The target is an actinomycete pyridoxamine 5'-phosphate oxidase, with this sequence: MDSSERLPLNRRMSTPMSTAGPLTAEDLQLLSRPLHGFLSVAGATQPPQPRPVWFEVTAEGTLQLFTEPDSLKVRRLNSDPRASIVVATPVGEREHWVSVAGRTTMEADGAADLCSRLAARYWDLEDQARADDLATMLRGDFLRVVIHPEKVLRYAS

The starting design is a 66-residue minibinder: MKGYTVEELKAIISEGYFLANIQAAKEHSKEATGLTAREIKREFGPILWDWIKAFDRLDELEDAEQ

This is the structural model for those sequences.
């Protein structure tokens, strides 16, 4: 029954899922959650030490974070642009992890918008204190650090 | 994070790990904490942000000592 006067957009099957570059739909399910990523940057310290970060995955299949232009992370990545990030489900959930290694680029554009999106992802911005904190952060300067995946390892139980 | 001593930064980091482990059991959070997922996000979010920033600051201080 065709109805050109309606919105008959129910053509979806439960099977097709979006992908993003080298990332599968199952990878994206994990990476879309507000879990912390553990970022290791190549550079001065051996072995590289992983650190918690806010991040998001893009429609193009990159991962990105923001940080201060004069940060240690930026200095090390300017020296050696290789990084890796791992994200895993918390203890008590089905085991699922994604580990992404790749090269980074530094972008001045879009860092403030990313800061706002990540604050909304990891904080409750209906809390006025957090909204005020975001406003303060947005008065600062940031770079957007983009990880371009070169190797992805994954597991889902 | 300027103005914090190394020991204060370590304490902030330790609290972040403790809360991150609690947040990790999110589907069990009502039984363990009495809080919904939204309430955990509201209460833990700023502390976990401090966890991230305290690590950045501690790393800066240690790098400057090299």
């Amino acid at each position: 029954m065709d109805s050109s006067e309606r919105l008959p957009l129910n053509r979806r099957m439960s099977t097709p899922m979006s992908t993003a570059g080298p990332l599968t739909a199952e990878d994206l399910q994990l990476l879309s959650r507000p879990l912390h990523g553990f970022l290791s940057v190549a550079g001065a310290t051996q072995p590289p030490q992983p650190r918690p970060v806010w991040f998001e995955v893009t429609a193009e299949g990159t991962l990105q974070l923001f940080t201060e232009p004069d940060s240690l992370k930026v200095r090390r990545l300017n020296s050696d642009p290789r990084a890796s990030i791992v994200v895993a489900t918390p203890v008590g959930e089905r085991e699922h992890w994604v580990s992404v290694a790749g090269r980074t680029t530094m972008e001045a554009d879009g860092a403030a918008d990313l800061c706002s999106r990540l604050a909304a992802r990891y904080w409750d911005l209906e809390d006025q204190a957090r909204a005020d904190d975001l406003a303060t952060m947005l008065r600062g300067d940031f770079l957007r650090v983009v990880i371009h995946p070169e190797k992805v390892l994954r597991y889902a139980s | 994070m300027k103005g914090y001593t190394v020991e204060e930064l370590k304490a902030i980091i330790s609290e972040g790990y403790f809360l991150a482990n609690i947040q990790a059991a999110k589907e069990h959070s009502k039984e363990a904490t009495g809080l919904t997922a939204r309430e955990i996000k509201r209460e833990f979010g700023p502390i976990l942000w401090d966890w991230i920033k305290a690590f950045d600051r501690l790393d800066e201080l240690e790098d400057a000592e090299q």

The site on the target combines aromatic and nonpolar residues (H36, F38, P52, W54, W123) with a basic group (R51, K73, R76) and an acidic loop (D124, E126, D127). The binder meets it mainly with its second helix, which runs from the acidic loop across the nonpolar patch to the basic residues. Every structure and outcome here is computed, not measured. Each mutant is built on the best design so far, called the reference, and compared with it.

Relative to the reference, D63A strengthens the predicted association with the target. The binder's D63, late in the second helix, forms salt bridges with target R75 and R76 and touches target L72. Alanine keeps only the L72 contact. Elsewhere, binder R38 settles against target D124 and E126, and binder D56 pairs with target R51, so a small adjustment along the helix may outweigh the lost bridges. This mutant becomes the reference.

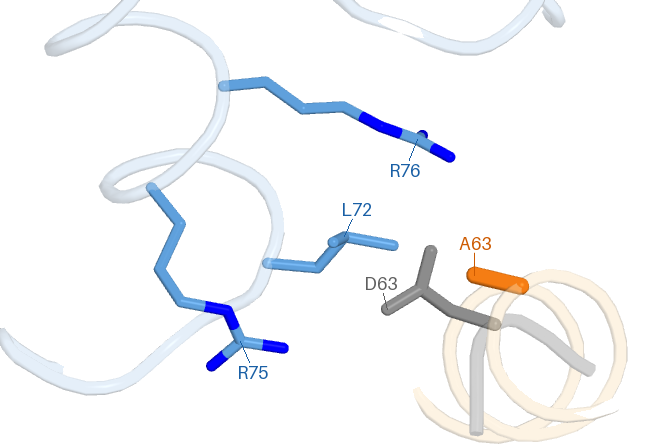
D63A beside target L72, R75 and R76, with the old side chain in gray, the new one in orange and target residues in blue. The close-ups each come from a single predicted structure, whose polar contacts are dashed; some don't hold up in repeat predictions, and the text doesn't count them.

In the H28M+W51F mutant, predicted recognition of the target is far poorer than in the reference. On the first helix, M28 keeps the histidine's contact with target E93 and adds G92. On the second, W51 lies against target H36, F38 and P52, and the smaller phenylalanine loses F38. Binder R38 and D56 also lose their bridges to target D124 and R51. The pair cannot show which change is responsible, and both are dropped.

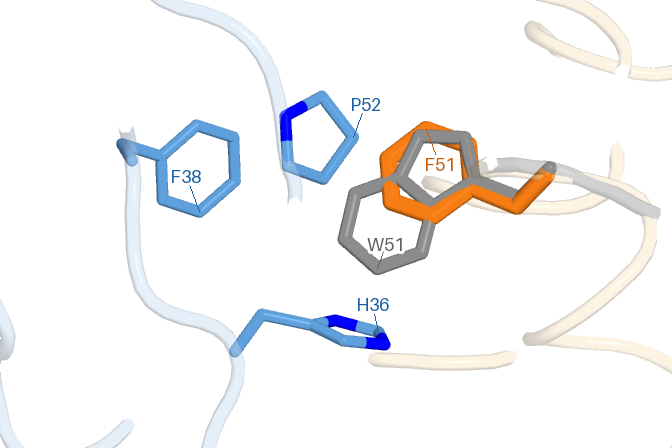
W51F with target H36, F38 and P52.

Carrying R38E, the binder is predicted to bind far worse than the reference. The arginine rests against target D124 and E126 and forms a salt bridge with D124, whereas glutamate only grazes D124. A negative charge facing this acidic loop probably turns attraction into repulsion, and R38 stays.

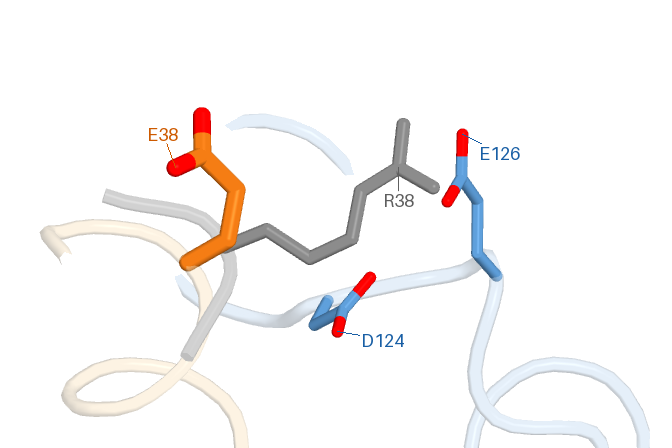
R38E with target D124 and E126.

The expected effect of P46A+F55I is that binding gets much weaker. Both second-helix positions keep their partners: target R130 for position 46, and target R51 and P52 for position 55. The contacts therefore don't explain the loss. A branched isoleucine may fit less well than a flat ring, or removing proline may alter the helix's shape. Neither change is kept.

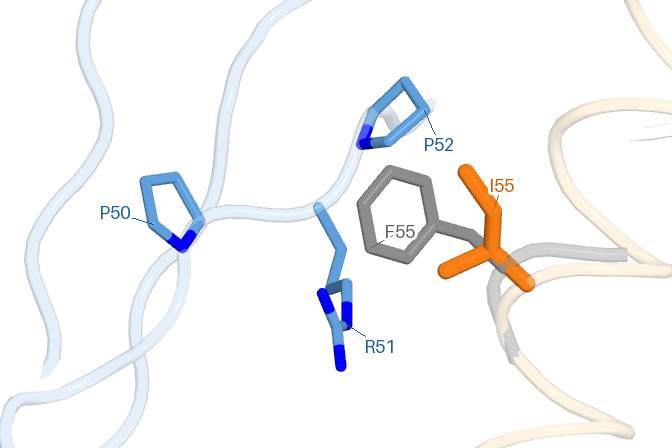
F55I with target P50, R51 and P52.

W51F on its own weakens the modelled association relative to the reference. This time phenylalanine reaches the same target residues as tryptophan, H36, F38 and P52, but other contacts slip, including the hydrogen bond from binder K41 to the backbone of target A120. The smaller ring may fill the space less completely and let the helix shift. W51 remains.

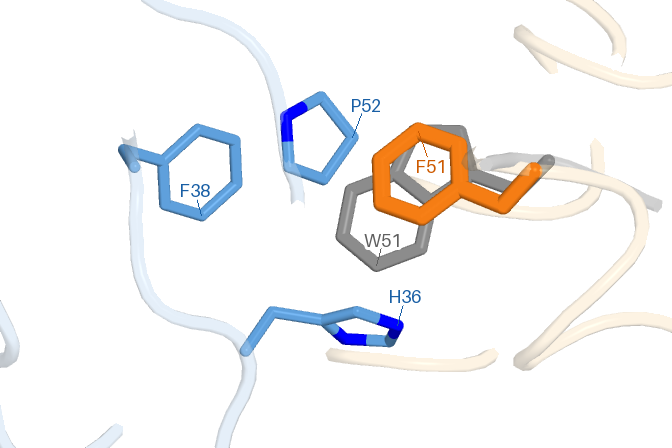
W51F against target H36, F38 and P52.

In the V6K mutant, computed recognition of the target improves over the reference. Position 6 is on the first helix, and neither valine nor lysine makes lasting contact with the target. Binder R38 even loses its touch on target E126, and binder D56 its bridge to target R51, so the contacts don't account for the gain. Lysine may simply suit this helix better. V6K is carried forward.

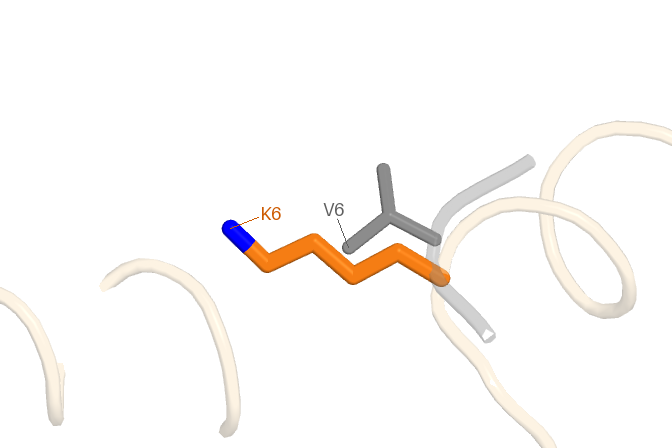
V6K, with no target residue close enough to be drawn.

With L48F, the binder is expected to bind far worse than the reference. Leucine and phenylalanine both sit against target H36 from the middle of the second helix. Farther along, binder D56 and D59 gain bridges to target R51 and R76, while binder A63 leaves target L72. The ring may be the wrong shape here, nudging the helix out of position. The leucine is kept.

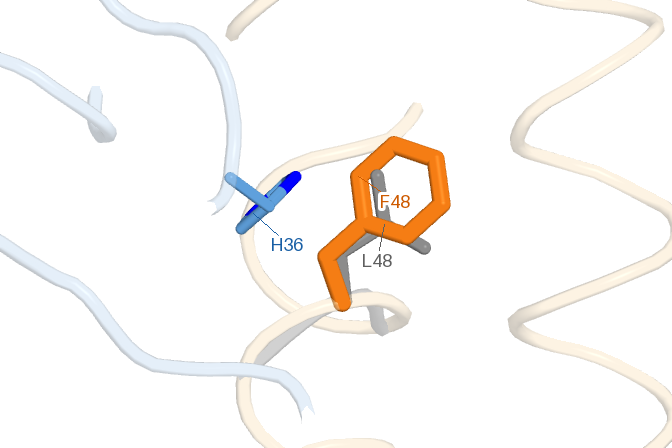
L48F next to target H36.

The predicted effect of W51L is much weaker binding. Where tryptophan spans target H36, F38 and P52, leucine reaches only P52. The binder's neighboring I52 picks up a contact with H36, but that apparently cannot replace the broad face of the indole ring. The reference is unchanged.

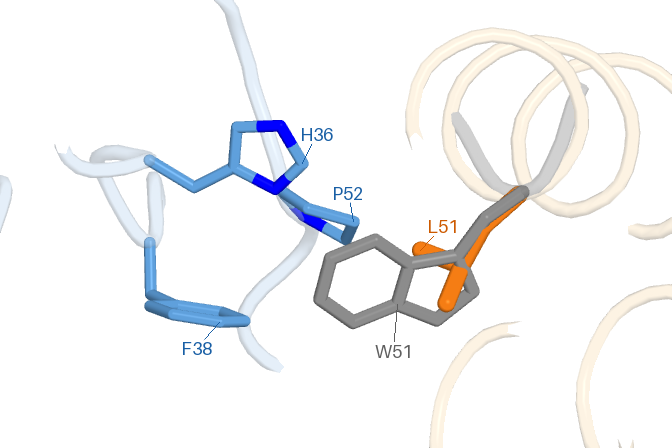
W51L with target H36, F38 and P52.

Compared with the reference, F55E greatly weakens the computed association. Glutamate retains the phenylalanine's contacts with target R51 and P52 and adds a salt bridge to R51, while binder K41 loses its hydrogen bond to target A120. The new bridge may not repay the cost of removing a ring and partly burying a charge near the binder's own D56 and D59. The change is discarded.

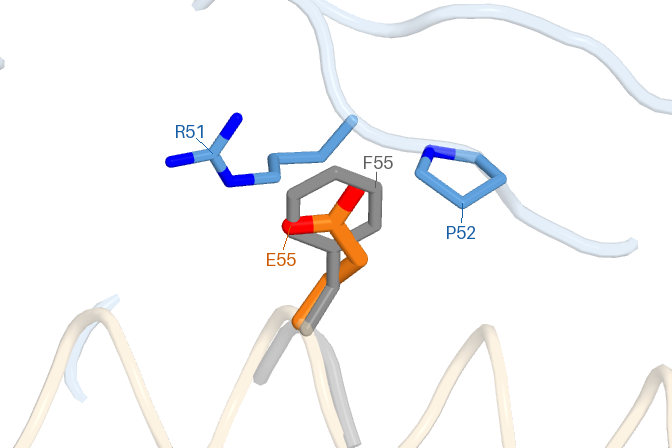
F55E with target R51 and P52.

In the Q23K+F55H mutant, recognition is predicted to be better than in the reference. On the first helix, position 23 trades a glancing contact with target H36 for an equally light one with P34. H55 lies against target R51 and P52, as phenylalanine does, and adds a hydrogen bond to R51. That is a plausible source of the gain, though this mutant cannot separate the changes. Both enter the reference.

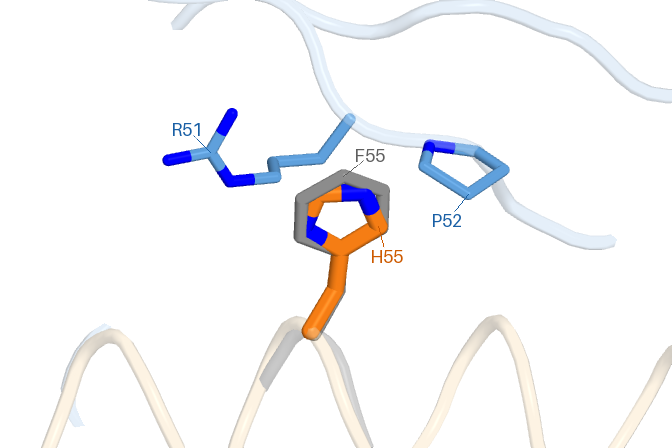
F55H with target R51 and P52.

Carrying K26E, the binder is modelled to bind far worse than the reference. Neither side chain at this first-helix position holds on to the target, so no direct contact explains the result. Binder R38 and K41 do lose close contact with target D124, which suggests that the charge reversal acts indirectly, through the fold or longer-range electrostatics. K26 is retained.

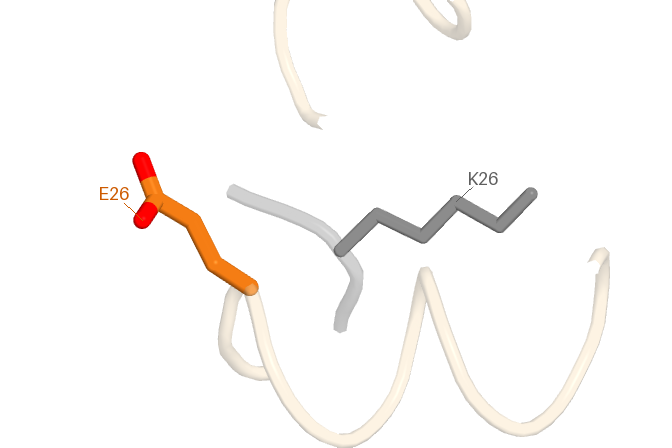
K26E, with no target residue near enough to appear.

The computed effect of H55F is that binding gets weaker. Phenylalanine still touches target R51 and P52 but cannot make the hydrogen bond to R51, and a new contact between binder D59 and that arginine does not compensate. Because binder K23 is still present, this reversal isolates a benefit from the histidine, which stays.

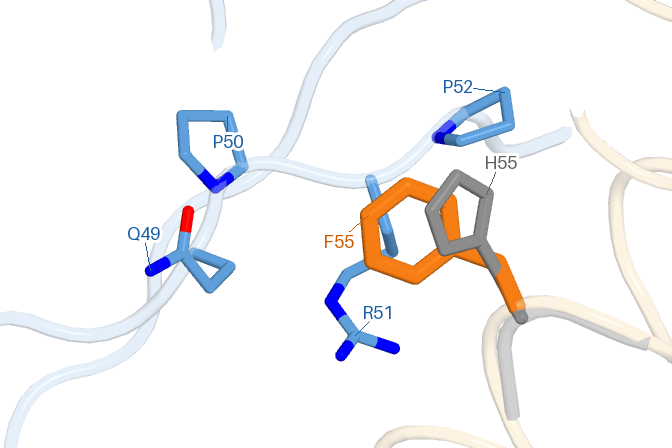
H55F with target Q49, P50, R51 and P52.

Relative to the reference, K41H+H55W sharply weakens the predicted association. On the second helix, K41 donates hydrogen bonds to the backbone of target A120 and R121 and runs alongside Y122, W123 and D124. Histidine keeps only the W123 and D124 contacts. W55 touches target Q49 as well as R51 and P52, but gives up the hydrogen bond to R51. Either loss could matter, and both changes are dropped.

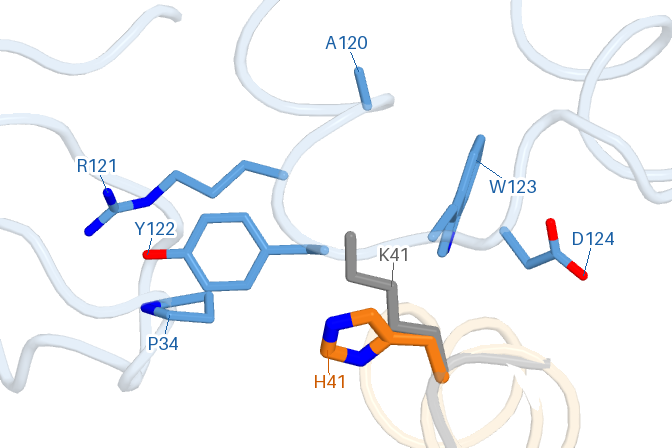
K41H with target P34 and the stretch from A120 to D124.

When W51F is made in the current reference, modelled recognition is far poorer. Phenylalanine holds on to target H36 and P52 but falls short of F38. The preference for tryptophan thus survives the changes made elsewhere, probably because its larger ring system covers this patch better. W51 stays again.

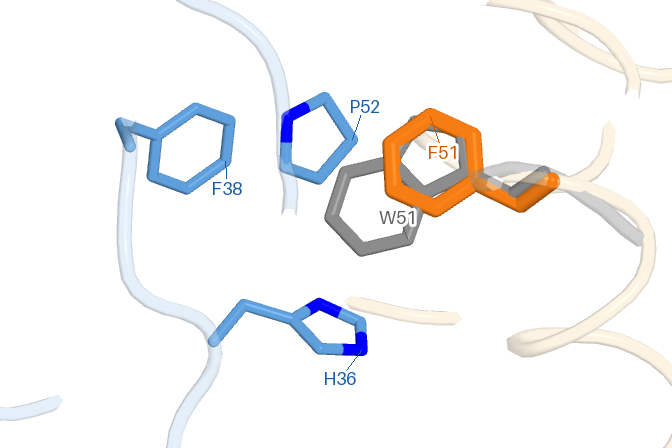
W51F alongside target H36, F38 and P52.

With K41F, the binder is predicted to bind worse than the reference. Phenylalanine touches only target P34, giving up the lysine's hydrogen bonds and its contacts along target A120 to D124. Backbone carbonyls suit a flexible side chain with a positively charged tip, which may be why neither ring tried here reproduces those bonds. K41 is kept.

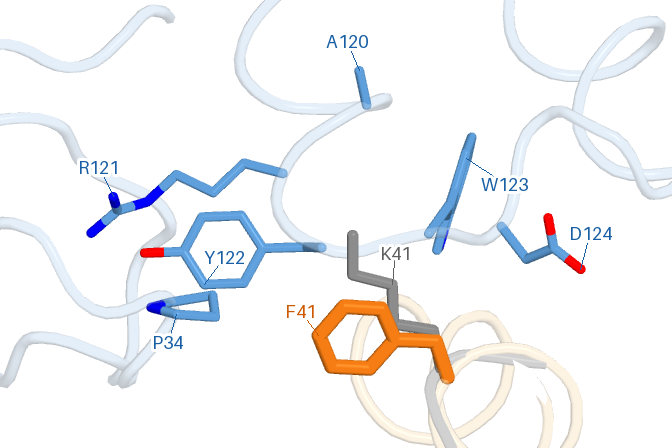
K41F with target P34, A120, R121, Y122, W123 and D124.

The expected effect of L48I is much weaker binding. Isoleucine touches target H36 just as leucine does, but binder R38 loses its salt bridge to target D124. The two side chains are the same size and differ in where they branch. Together with L48F, this suggests that position 48 depends on exact shape, and the leucine remains.

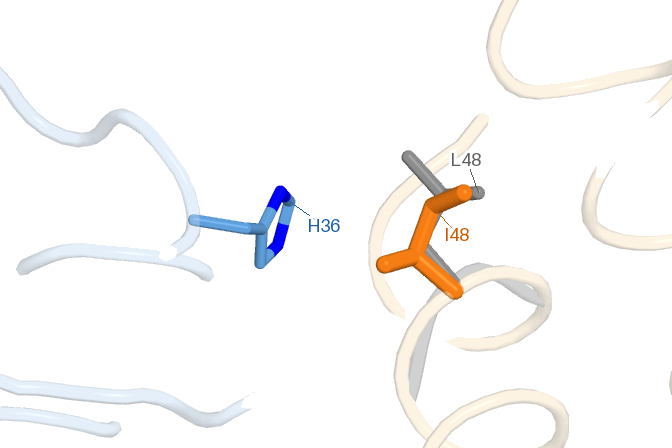
L48I next to target H36.

Against the reference, K26S+A63D weakens the computed association. Serine at 26, like lysine, has no stable partner on the target. D63 keeps the alanine's contact with target L72 and restores a bridge to R76. At the acidic loop, binder R38 gains a contact with target E126, while binder R42 sits less closely against D124. The result agrees with the earlier preference for A63, although K26S may contribute. Neither is adopted.

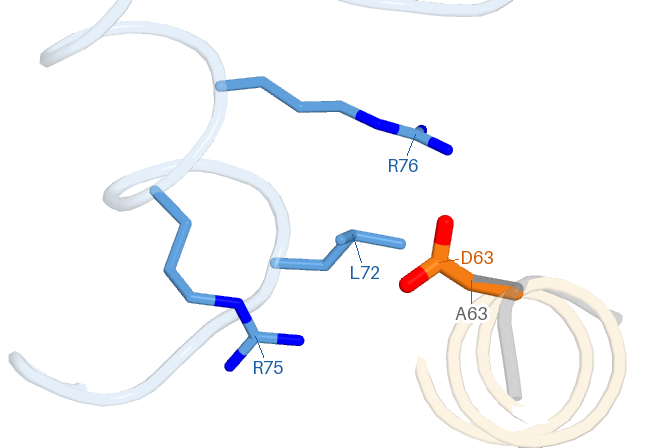
A63D with target L72, R75 and R76.

In the R42N mutant, predicted recognition is poorer than in the reference. From the second helix, the arginine reaches target D124 and D127 and forms a salt bridge with D124. Asparagine touches and hydrogen-bonds to D124 but misses D127. A short, neutral side chain seems a weaker match for the acidic loop, and R42 stays.

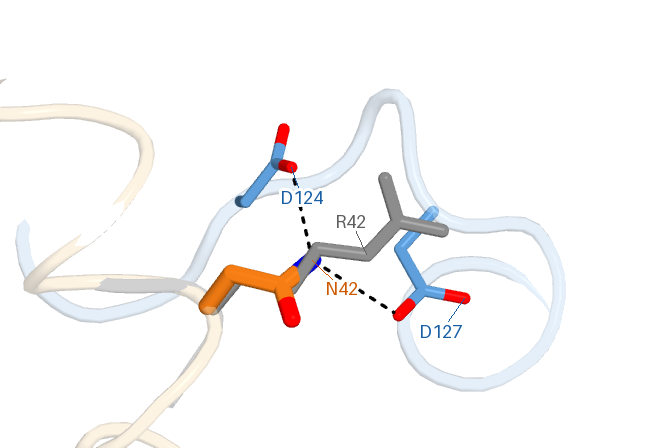
R42N with target D124 and D127.

Carrying R38I+D56K, the binder is expected to bind far worse than the reference. It cannot be placed reliably on the target, so its new contacts are unknown. In the reference, R38 bridges to target D124 and E126, and D56 to target K73. Removing the first charge and reversing the second plausibly disrupts both regions, though their shares can't be separated. Both changes are rejected.

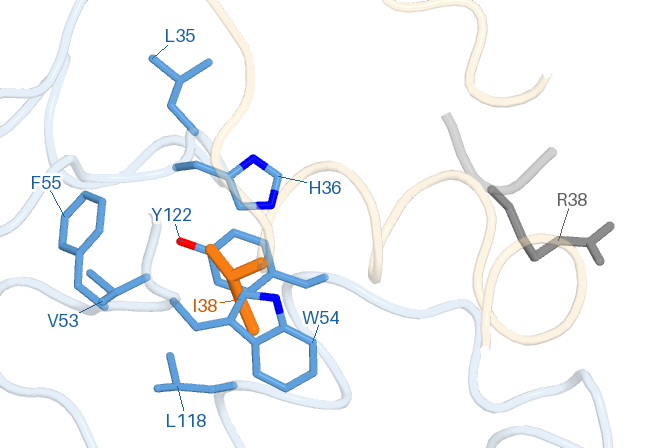
R38I laid onto the earlier design's pose, with target L35, H36, V53, W54, F55, L118 and Y122.

The best design overall carries V6K+Q23K+F55H+D63A. Its interface is modelled with confidence, and it is predicted to bind far better than the starting design.

Its sequence is: MKGYTKEELKAIISEGYFLANIKAAKEHSKEATGLTAREIKREFGPILWDWIKAHDRLDELEAAEQ

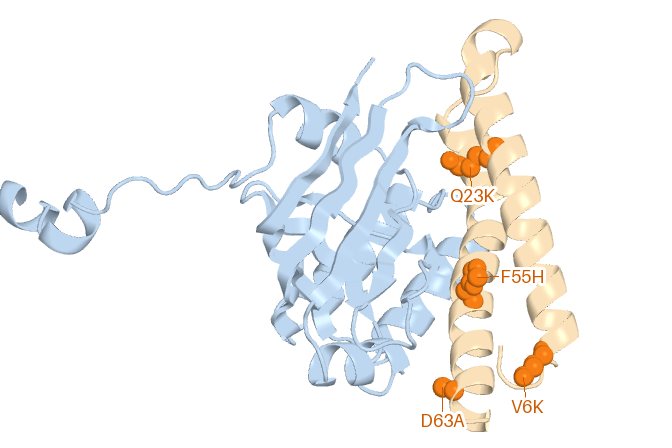
The whole final complex, with the target in pale blue, the binder in pale orange and the side chains that differ from the start as orange spheres.

For this target, the predictions favor a helix with a closely fitted nonpolar middle. Binder position 51 does best with tryptophan spread over target H36, F38 and P52, and position 48 with leucine against H36. Smaller side chains at 51 and isoleucine or phenylalanine at 48 are disfavored. Binder W49 and I52 complete this patch around target W54, though no mutant tests them.

At the target's acidic loop, the predictions favor long, positive side chains on the binder: arginines at 38 and 42 for the carboxylates, and lysine at 41 for the backbone of target A120 and R121. They argue against an acid at 38, a ring at 41 or a short neutral residue at 42.

Toward the target's basic residues, simple charge matching is a poorer guide. Binder D56 and D59 pair with target K73 and R51, yet the favored residues at 55 and 63 are histidine, a compact ring that can hydrogen-bond to target R51, and alanine, resting on target L72. Acids at either position form salt bridges and still give weaker predicted binding. Away from the interface, the predictions prefer lysine to valine at binder position 6 and to glutamate at 26, for reasons the contacts leave open.